# A minibinder against an archaeal N-acetylmuramoyl-L-alanine amidase

The starting design is a helical minibinder of 92 residues, set against an N-acetylmuramoyl-L-alanine amidase from Archaea. All structures and binding effects here are computed, not measured, and may be mistaken.

Target sequence: MEPLKKVKFIAVHHSQRKIDSVKRIKNLHIKIRGWEDIGYHYLIDKKGKIYFGRSEKFIGAHVFGYNKNSIGICLIGNFDEEKPTKKQIQTLIKFLKEKVRKFKIPIKNILGHREFLNVTKTCPGKFIDMEKIRRMLM

Starting design: QYLTKKERKEIKKEARKLRKEFKEAVKKAVEKGLPEKEAKIIRNGFEDALDDLNTLPEAKEARKMLKYLRRIIEAVRNGNYKEVYKLLGYEN

In silico complex, binder last:
Amino acid sequence: MEPLKKVKFIAVHHSQRKIDSVKRIKNLHIKIRGWEDIGYHYLIDKKGKIYFGRSEKFIGAHVFGYNKNSIGICLIGNFDEEKPTKKQIQTLIKFLKEKVRKFKIPIKNILGHREFLNVTKTCPGKFIDMEKIRRMLM
Amino acid sequence: QYLTKKERKEIKKEARKLRKEFKEAVKKAVEKGLPEKEAKIIRNGFEDALDDLNTLPEAKEARKMLKYLRRIIEAVRNGNYKEVYKLLGYEN
């Protein structure tokens, strides 16, 4: 796996499944698809618990064209169909504040997957309001 | 190893071919009795996998994803929906 040298962005994703787990995503990426590791660096379940995915020492596999300079965090759920839990958002905000401070990332570079250039997906889902999230980091 | 511009074009071309083959395979499966609700689940899973292919930075893993996508198509063609769901990550 290639080193992650400079963190310029944080990308927010959802797993796109209402009932899901970190174990299922790891099994899909590693055992079924044959990847070296899960594509995301961090994941947050519906209870607001944060999990480590791929070490942030290495580039992820989560946003085309931006893996070399971004950290990926996945919210467990399908947020085109449901709202995130309050605990998920609380944990996400705490995490984002920590990483913004650590890597000196401009708040404007905290993006939902759909906000990256040439992306036509709805990820992290229509009920994830990225402008509100960015305002909460200020 | 990063994908070169040439490799990216080749992978995108193959991905478009696989999407067409998949759509045709599912269409035939529906004609043979696959319920539309199940077909929607299978289509969504395949599209998610295509999107994940686009996130991969390395040629080796991208080629593995192309082989994985072909396995899904073959399973649909054979009517082996248990294998389709396993490959899409719906079963342990």

The binder's helices 2 and 3 and the loop between them gather around target R33 and W35. Binder D52 and M65 lie against both, D52 forming a salt bridge with R33, while binder L56 touches W35 and Y68 covers target I32 and R33. To one side, binder Y2 and P57 meet target I59, and binder T55 rests on target H62 and V63. To the other, the end of helix 4 and the tail beyond it reach target R17 and R24.

Each variant is compared with the template, meaning the best design so far.

## The tail and helix 2

Problem: Binder G89, just past helix 4, hydrogen-bonds through its backbone to target R17 and R24. What does G89E do?

Solution: It is predicted to impair binding, and the variant finds no reliable placement on the target. Glutamate might seem a natural partner for arginine, but the tail may depend on glycine's small size or backbone freedom.

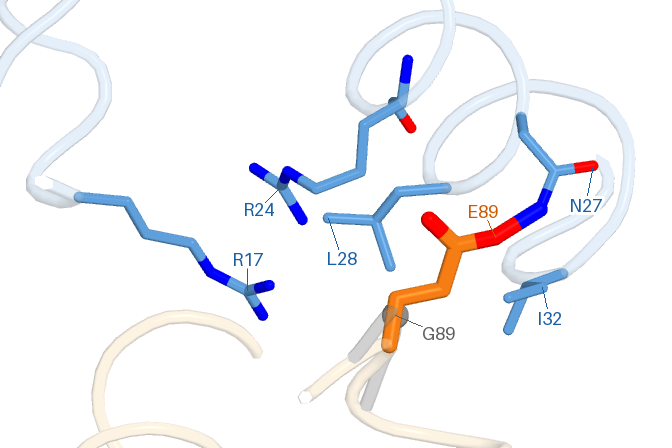
Binder G89E near target R17 and R24, with the old side chain in gray, the new one in orange and target residues in blue. Dashes in these pictures mark polar contacts in a single prediction; the text counts only contacts that most of the models share.

Problem: Binder D52 in helix 2 lies against target R33 and W35 and forms a salt bridge with R33. How does D52E fare?

Solution: This mutation is expected to reduce affinity, and the pose becomes uncertain. The charge is unchanged, so length is the likely trouble: an extra methylene may push the carboxylate past its place beside R33.

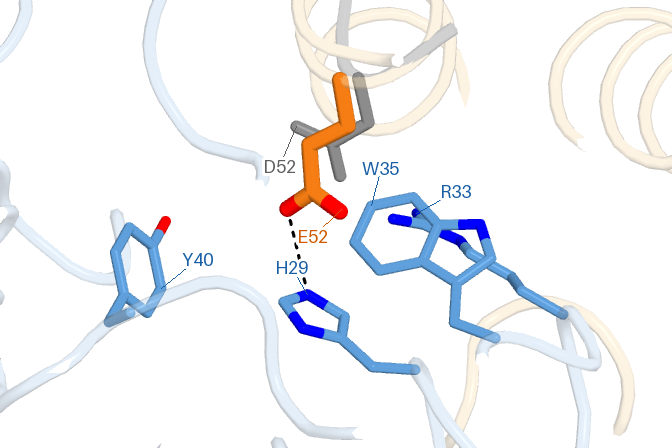
Binder D52E with target H29, R33, W35 and Y40.

Problem: Binder D48, one turn earlier, only grazes target Q16. What follows from D48E?

Solution: D48E is predicted to improve binding, and it joins the template. E48 forms a salt bridge with target R17, although binder E61 loses its hydrogen bond to the backbone of target E36. The longer side chain apparently reaches a charge that aspartate cannot.

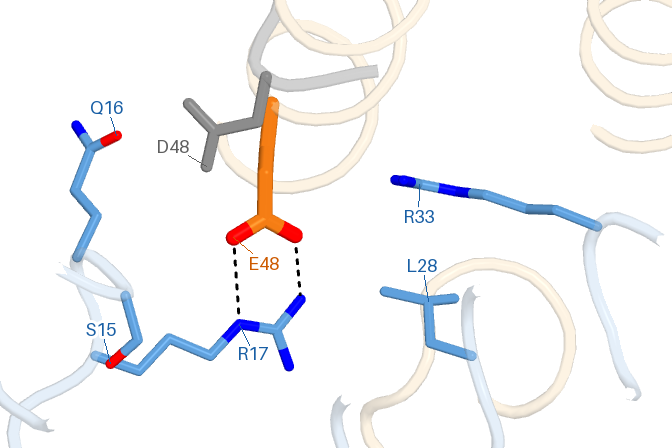
Binder D48E with target Q16, R17 and R33.

Problem: Binder T55, at the end of helix 2, now touches target H62 and hydrogen-bonds to the backbone of target A61, while its own backbone bonds to target N67. What is the effect of T55A?

Solution: On this template, the prediction is that it is very harmful, with no dependable pose. Alanine has no hydroxyl, and the bond to A61 may matter for holding this particular design in place.

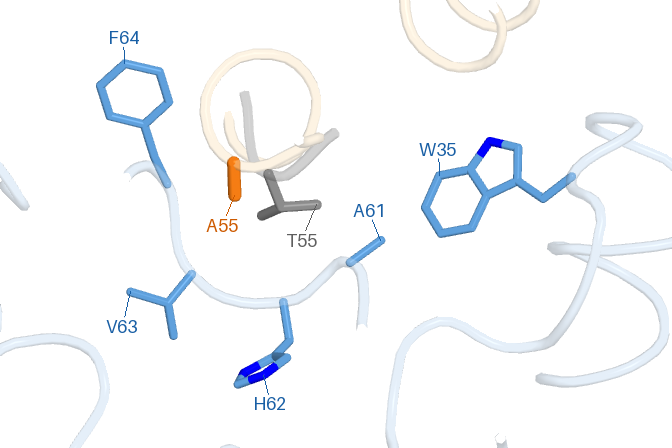
Binder T55A laid onto the template's pose, with target A61, H62 and V63.

Problem: Binder Y90 in the tail rests against target R17. What happens with Y90E?

Solution: Affinity is expected to fall sharply, and the binder's position is left unresolved. An aromatic ring offers arginine a broad surface to lie on, which an opposite charge does not seem to replace.

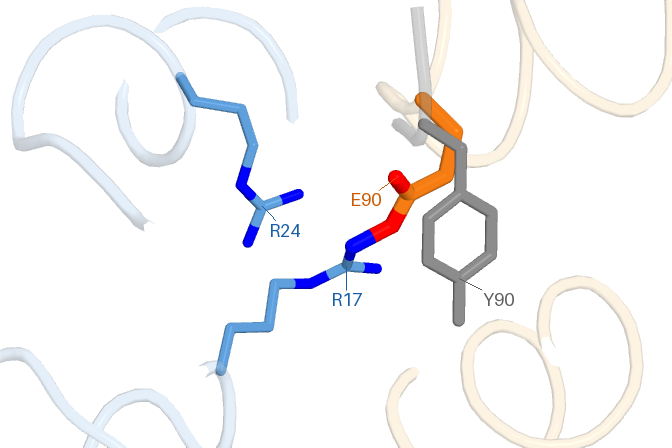
Binder Y90E with target R17 and R24.

Problem: In the current template, the backbone of binder G89 bonds to target R17. How does G89W compare?

Solution: It is predicted to impair binding severely, and no convincing complex emerges. With both an acid and a large aromatic faring poorly, the simplest inference is that this position needs glycine's compactness or flexibility.

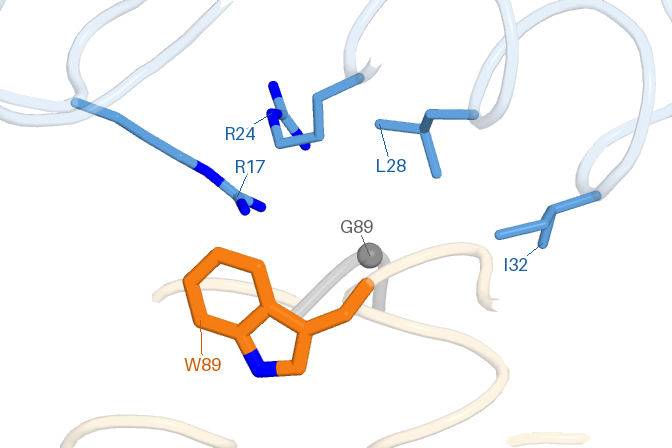
Binder G89W laid onto the template's pose, with target R17, R24, L28 and I32.

## The central loop and its flanking helices

Problem: Binder E58, in the loop between helices 2 and 3, sits close to the like charge of target E2. What does E58Y bring?

Solution: The mutation is expected to enhance affinity greatly and is carried forward. Y58 lies against target E2 and I59 and hydrogen-bonds to the backbone of E2. Elsewhere, binder E61 meets target W35 and regains its bond to the backbone of target E36, and binder Y68 gains a hydrogen bond to target R33. Replacing a repulsion with a packed ring probably helps seat the whole interface.

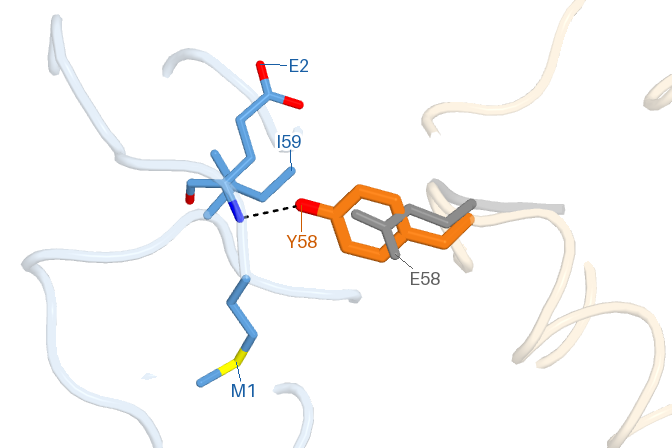
Binder E58Y with target M1, E2 and I59.

Problem: Binder M65 in helix 3 presses against target R33 and W35. What is the result of M65L?

Solution: M65L is predicted to be highly harmful, leaving no trustworthy pose. Both residues are hydrophobic, so shape is the likely issue. Slender, flexible methionine can mold itself to these partners in a way that branched leucine may not.

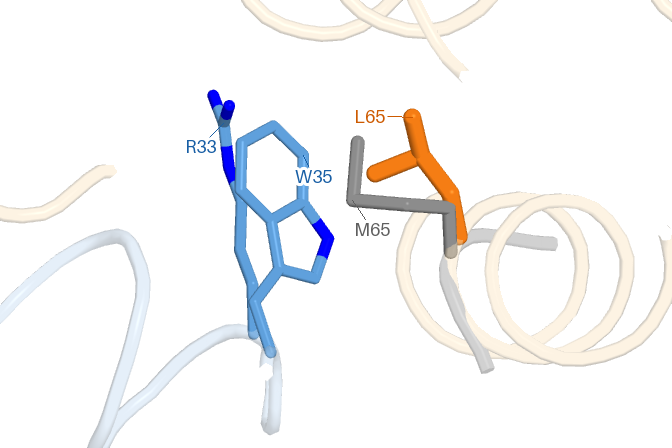
Binder M65L with target R33 and W35.

Problem: With Y58 in the template, binder T55 touches target H62 and keeps its backbone bond to target N67. What does T55A do here?

Solution: This time it is predicted to be helpful, and the template becomes D48E/T55A/E58Y. A55 keeps the N67 bond and lies against both target H62 and V63. Threonine was no longer bonding to target A61, so its hydroxyl may have become dispensable, letting a smaller residue fit more snugly. The two backgrounds differ only by E58Y, so one mutation can reverse the predicted effect of another.

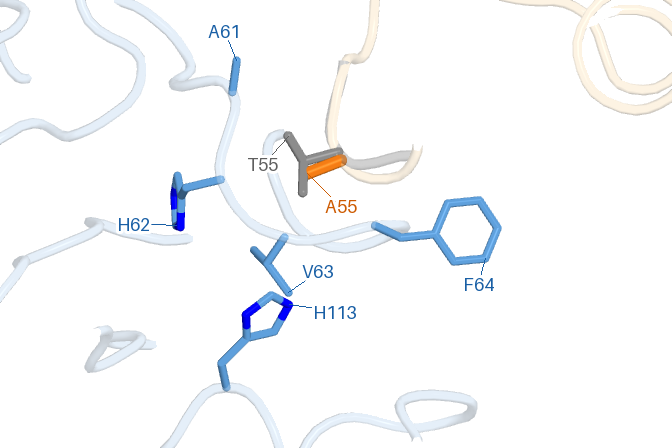
Binder T55A with target A61, H62, V63 and F64.

## The end of helix 4

Problem: Binder L88 hydrogen-bonds through its backbone to target R17. Does L88Q make a difference?

Solution: A large drop in affinity is expected. The backbone of Q88 bonds to target R24 instead, and binder G89 trades target R17 and R24 for N27. Binder Y90 gains a hydrogen bond to R17 and a contact with R24, while binder Y68 loses its bond to target R33. Leucine's side chain probably positions the tail, and the new contacts do not appear to make up for the shift.

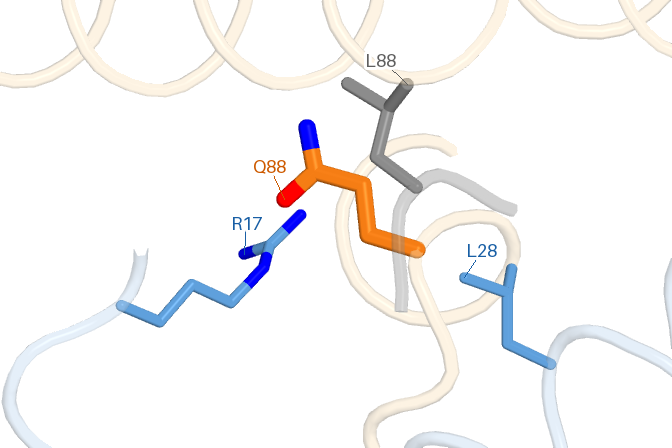
Binder L88Q with target R17 and L28.

Problem: Starting again from binder L88 and its backbone bond to target R17, what about L88K?

Solution: Binding is predicted to be badly impaired, and the pose is unreliable. Both polar replacements suggest that a hydrophobic side chain is needed here. Lysine may add the further cost of a positive charge near the target's arginines.

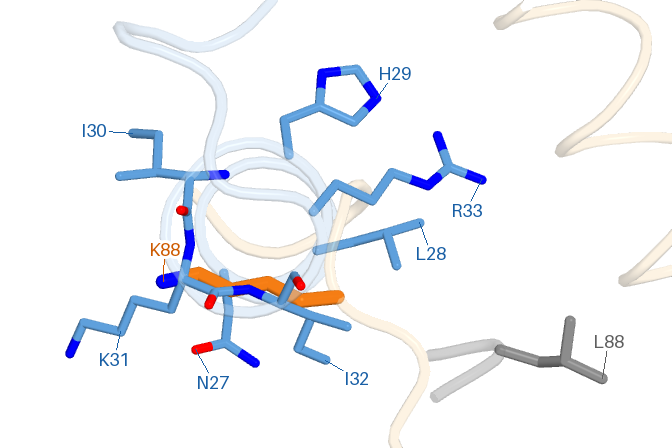
Binder L88K laid onto the template's pose, with target L28, K31, I32 and R33.

## From the central loop back along helix 2

Problem: Binder L56, in the central loop, leans on target W35. How does L56I fare?

Solution: It is predicted to be very harmful. I56 still touches W35, so the contacts do not explain the result. Isoleucine branches closer to the backbone, which might strain the loop or alter its fit against the ring.

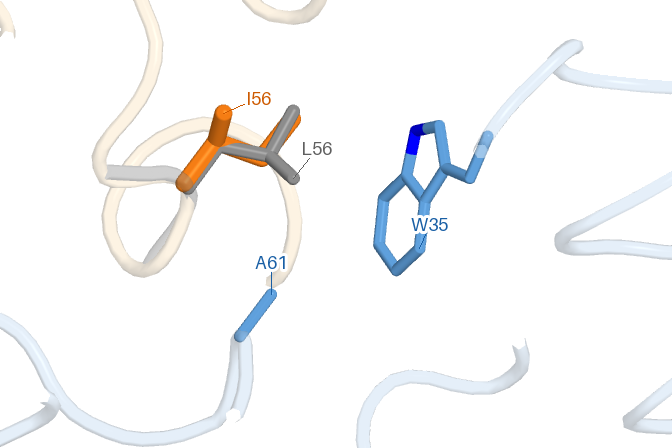
Binder L56I with target W35 and A61.

Problem: Next door, binder P57 sits against target I59 and A61. What comes of P57I?

Solution: The variant is expected to reduce affinity greatly, and it has no well-defined position on the target. Proline restricts the backbone and may hold the loop in the shape that presents binder L56 and Y58. Isoleucine supplies a hydrophobic surface without that restraint.

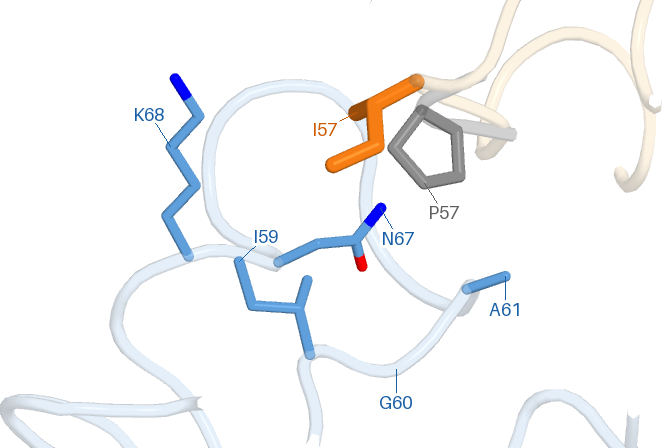
Binder P57I with target I59, G60, A61 and N67.

Problem: Binder N54 in helix 2 only brushes target F64. What does N54L change?

Solution: The prediction is impaired binding. L54 makes just as little contact with F64, so the added hydrophobic surface seems to go unused. Binder K12 gains a contact with target F64, and binder P57 with target N67, but these changes do not account for the decline.

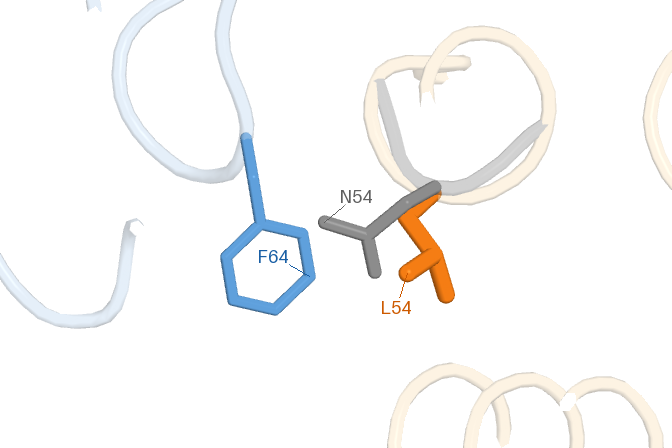
Binder N54L with target F64.

Problem: Binder D51 in helix 2 lies against target K121 and forms a salt bridge with it. What is the effect of D51S?

Solution: It is predicted to be harmless, with no clear gain, so the template keeps D51. S51 gives up K121 and makes only glancing contact with target T120. The salt bridge probably contributes little, as is common for charge pairs exposed to water.

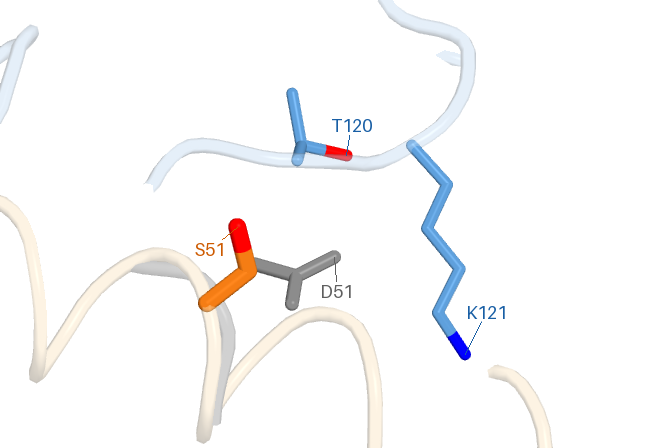
Binder D51S with target T120 and K121.

## Around target R17, W35 and R24

Problem: Binder Y90 still lies along target R17. How does Y90Q compare?

Solution: Y90Q is expected to reduce affinity substantially. Q90 scarcely reaches R17, binder G89 loses its backbone bond to target R24, and binder Y68 loses its bond to target R33. Since neither glutamate nor glutamine stands in for tyrosine, the ring is probably what steadies the tail.

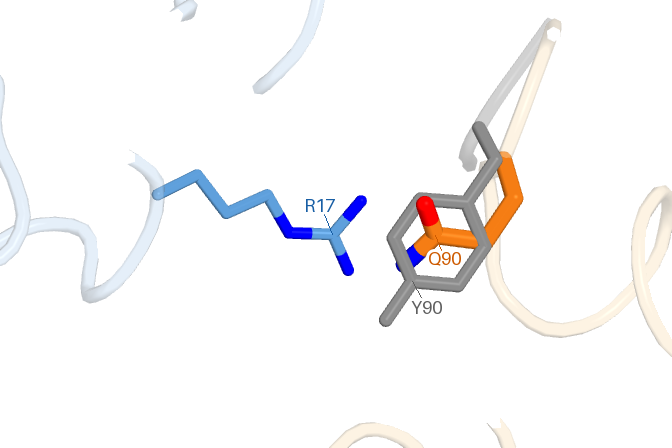
Binder Y90Q with target R17.

Problem: Binder E48 forms a salt bridge with target R17. What does the reversion E48D do in the present template?

Solution: Returning to aspartate is predicted to be harmful. D48 loses the bridge and merely skims target Q16, and the bond from binder Y68 to target R33 also disappears. The comparison now agrees in both directions, supporting the idea that this position needs glutamate's reach.

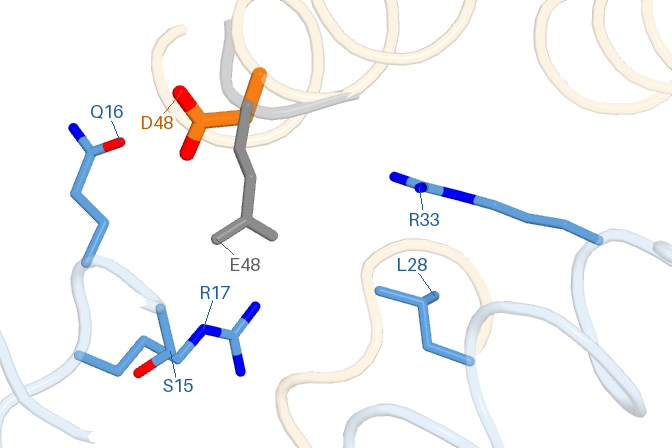
Binder E48D with target Q16, R17 and R33.

Problem: Binder L56 remains in contact with target W35. What happens with L56R?

Solution: This mutation is predicted to impair binding greatly, and no credible pose results. Arginine can stack on tryptophan, but here it may be too long and too polar. Together with L56I, this suggests a close preference for leucine's shape.

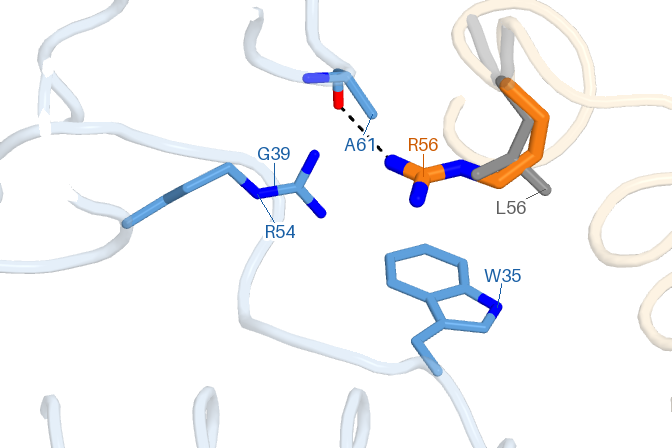
Binder L56R with target W35, G39, R54 and A61.

Problem: Binder E91, near the tip of the tail, has no consistent contact with the target. What does E91F do?

Solution: Affinity is expected to decrease. F91 does settle against target R24, so the new contact does not explain the outcome. One possibility is that the lost negative charge was useful near this basic patch.

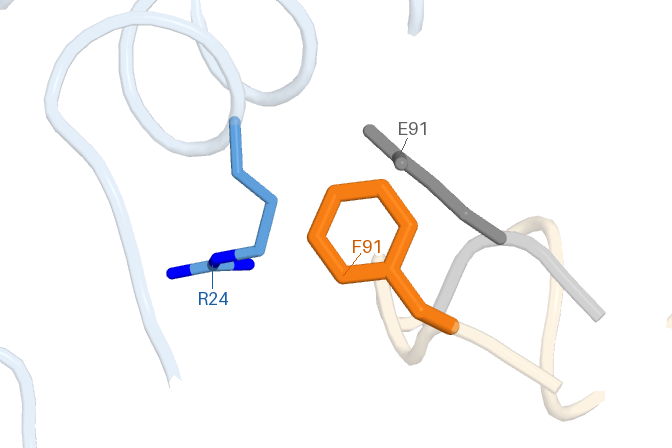
Binder E91F with target R24.

## What this target wants from a binder

The best design overall is D48E/T55A/E58Y. It is predicted to bind far better than the starting design, and its interface is modelled with confidence.

Final design: QYLTKKERKEIKKEARKLRKEFKEAVKKAVEKGLPEKEAKIIRNGFEEALDDLNALPYAKEARKMLKYLRRIIEAVRNGNYKEVYKLLGYEN

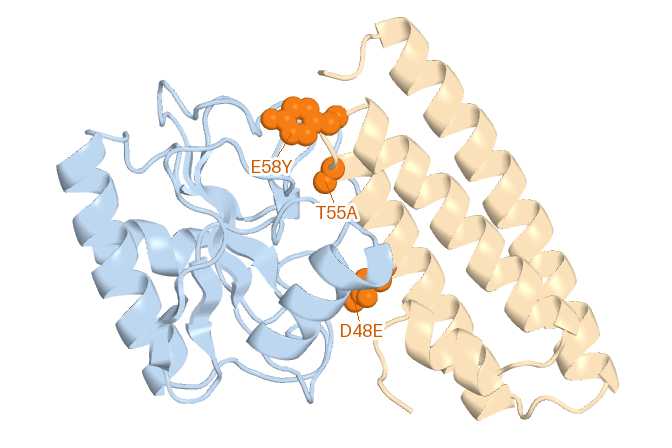
The final complex, with the target in pale blue, the binder in pale orange and the side chains that differ from the start as orange spheres.

The predictions favor a closely fitted core around target R33 and W35, made of aspartate at binder position 52, leucine at 56 and methionine at 65. Even similar residues fare poorly at these positions. Binder Y68 adds contacts with target I32 and R33, though it was never varied.

Beside target E2 and I59, the predictions favor tyrosine over an acid at binder position 58, supported by proline at 57. Against target H62 and V63, alanine is preferred at binder position 55, but only with Y58 present.

Target R17 appears to want an acid long enough to reach it from binder position 48, along with a tail built from hydrophobic L88, compact G89 and aromatic Y90. By contrast, the salt bridge from binder D51 to target K121 looks optional.

The changes to avoid, by these predictions, are reshaping the core side chains, putting polar residues at binder positions 88 or 90, replacing G89 with something larger, and adding hydrophobic bulk at 54 or 91. Throughout, a suitable length and shape seem to count for more than simply offering an opposite charge or another contact.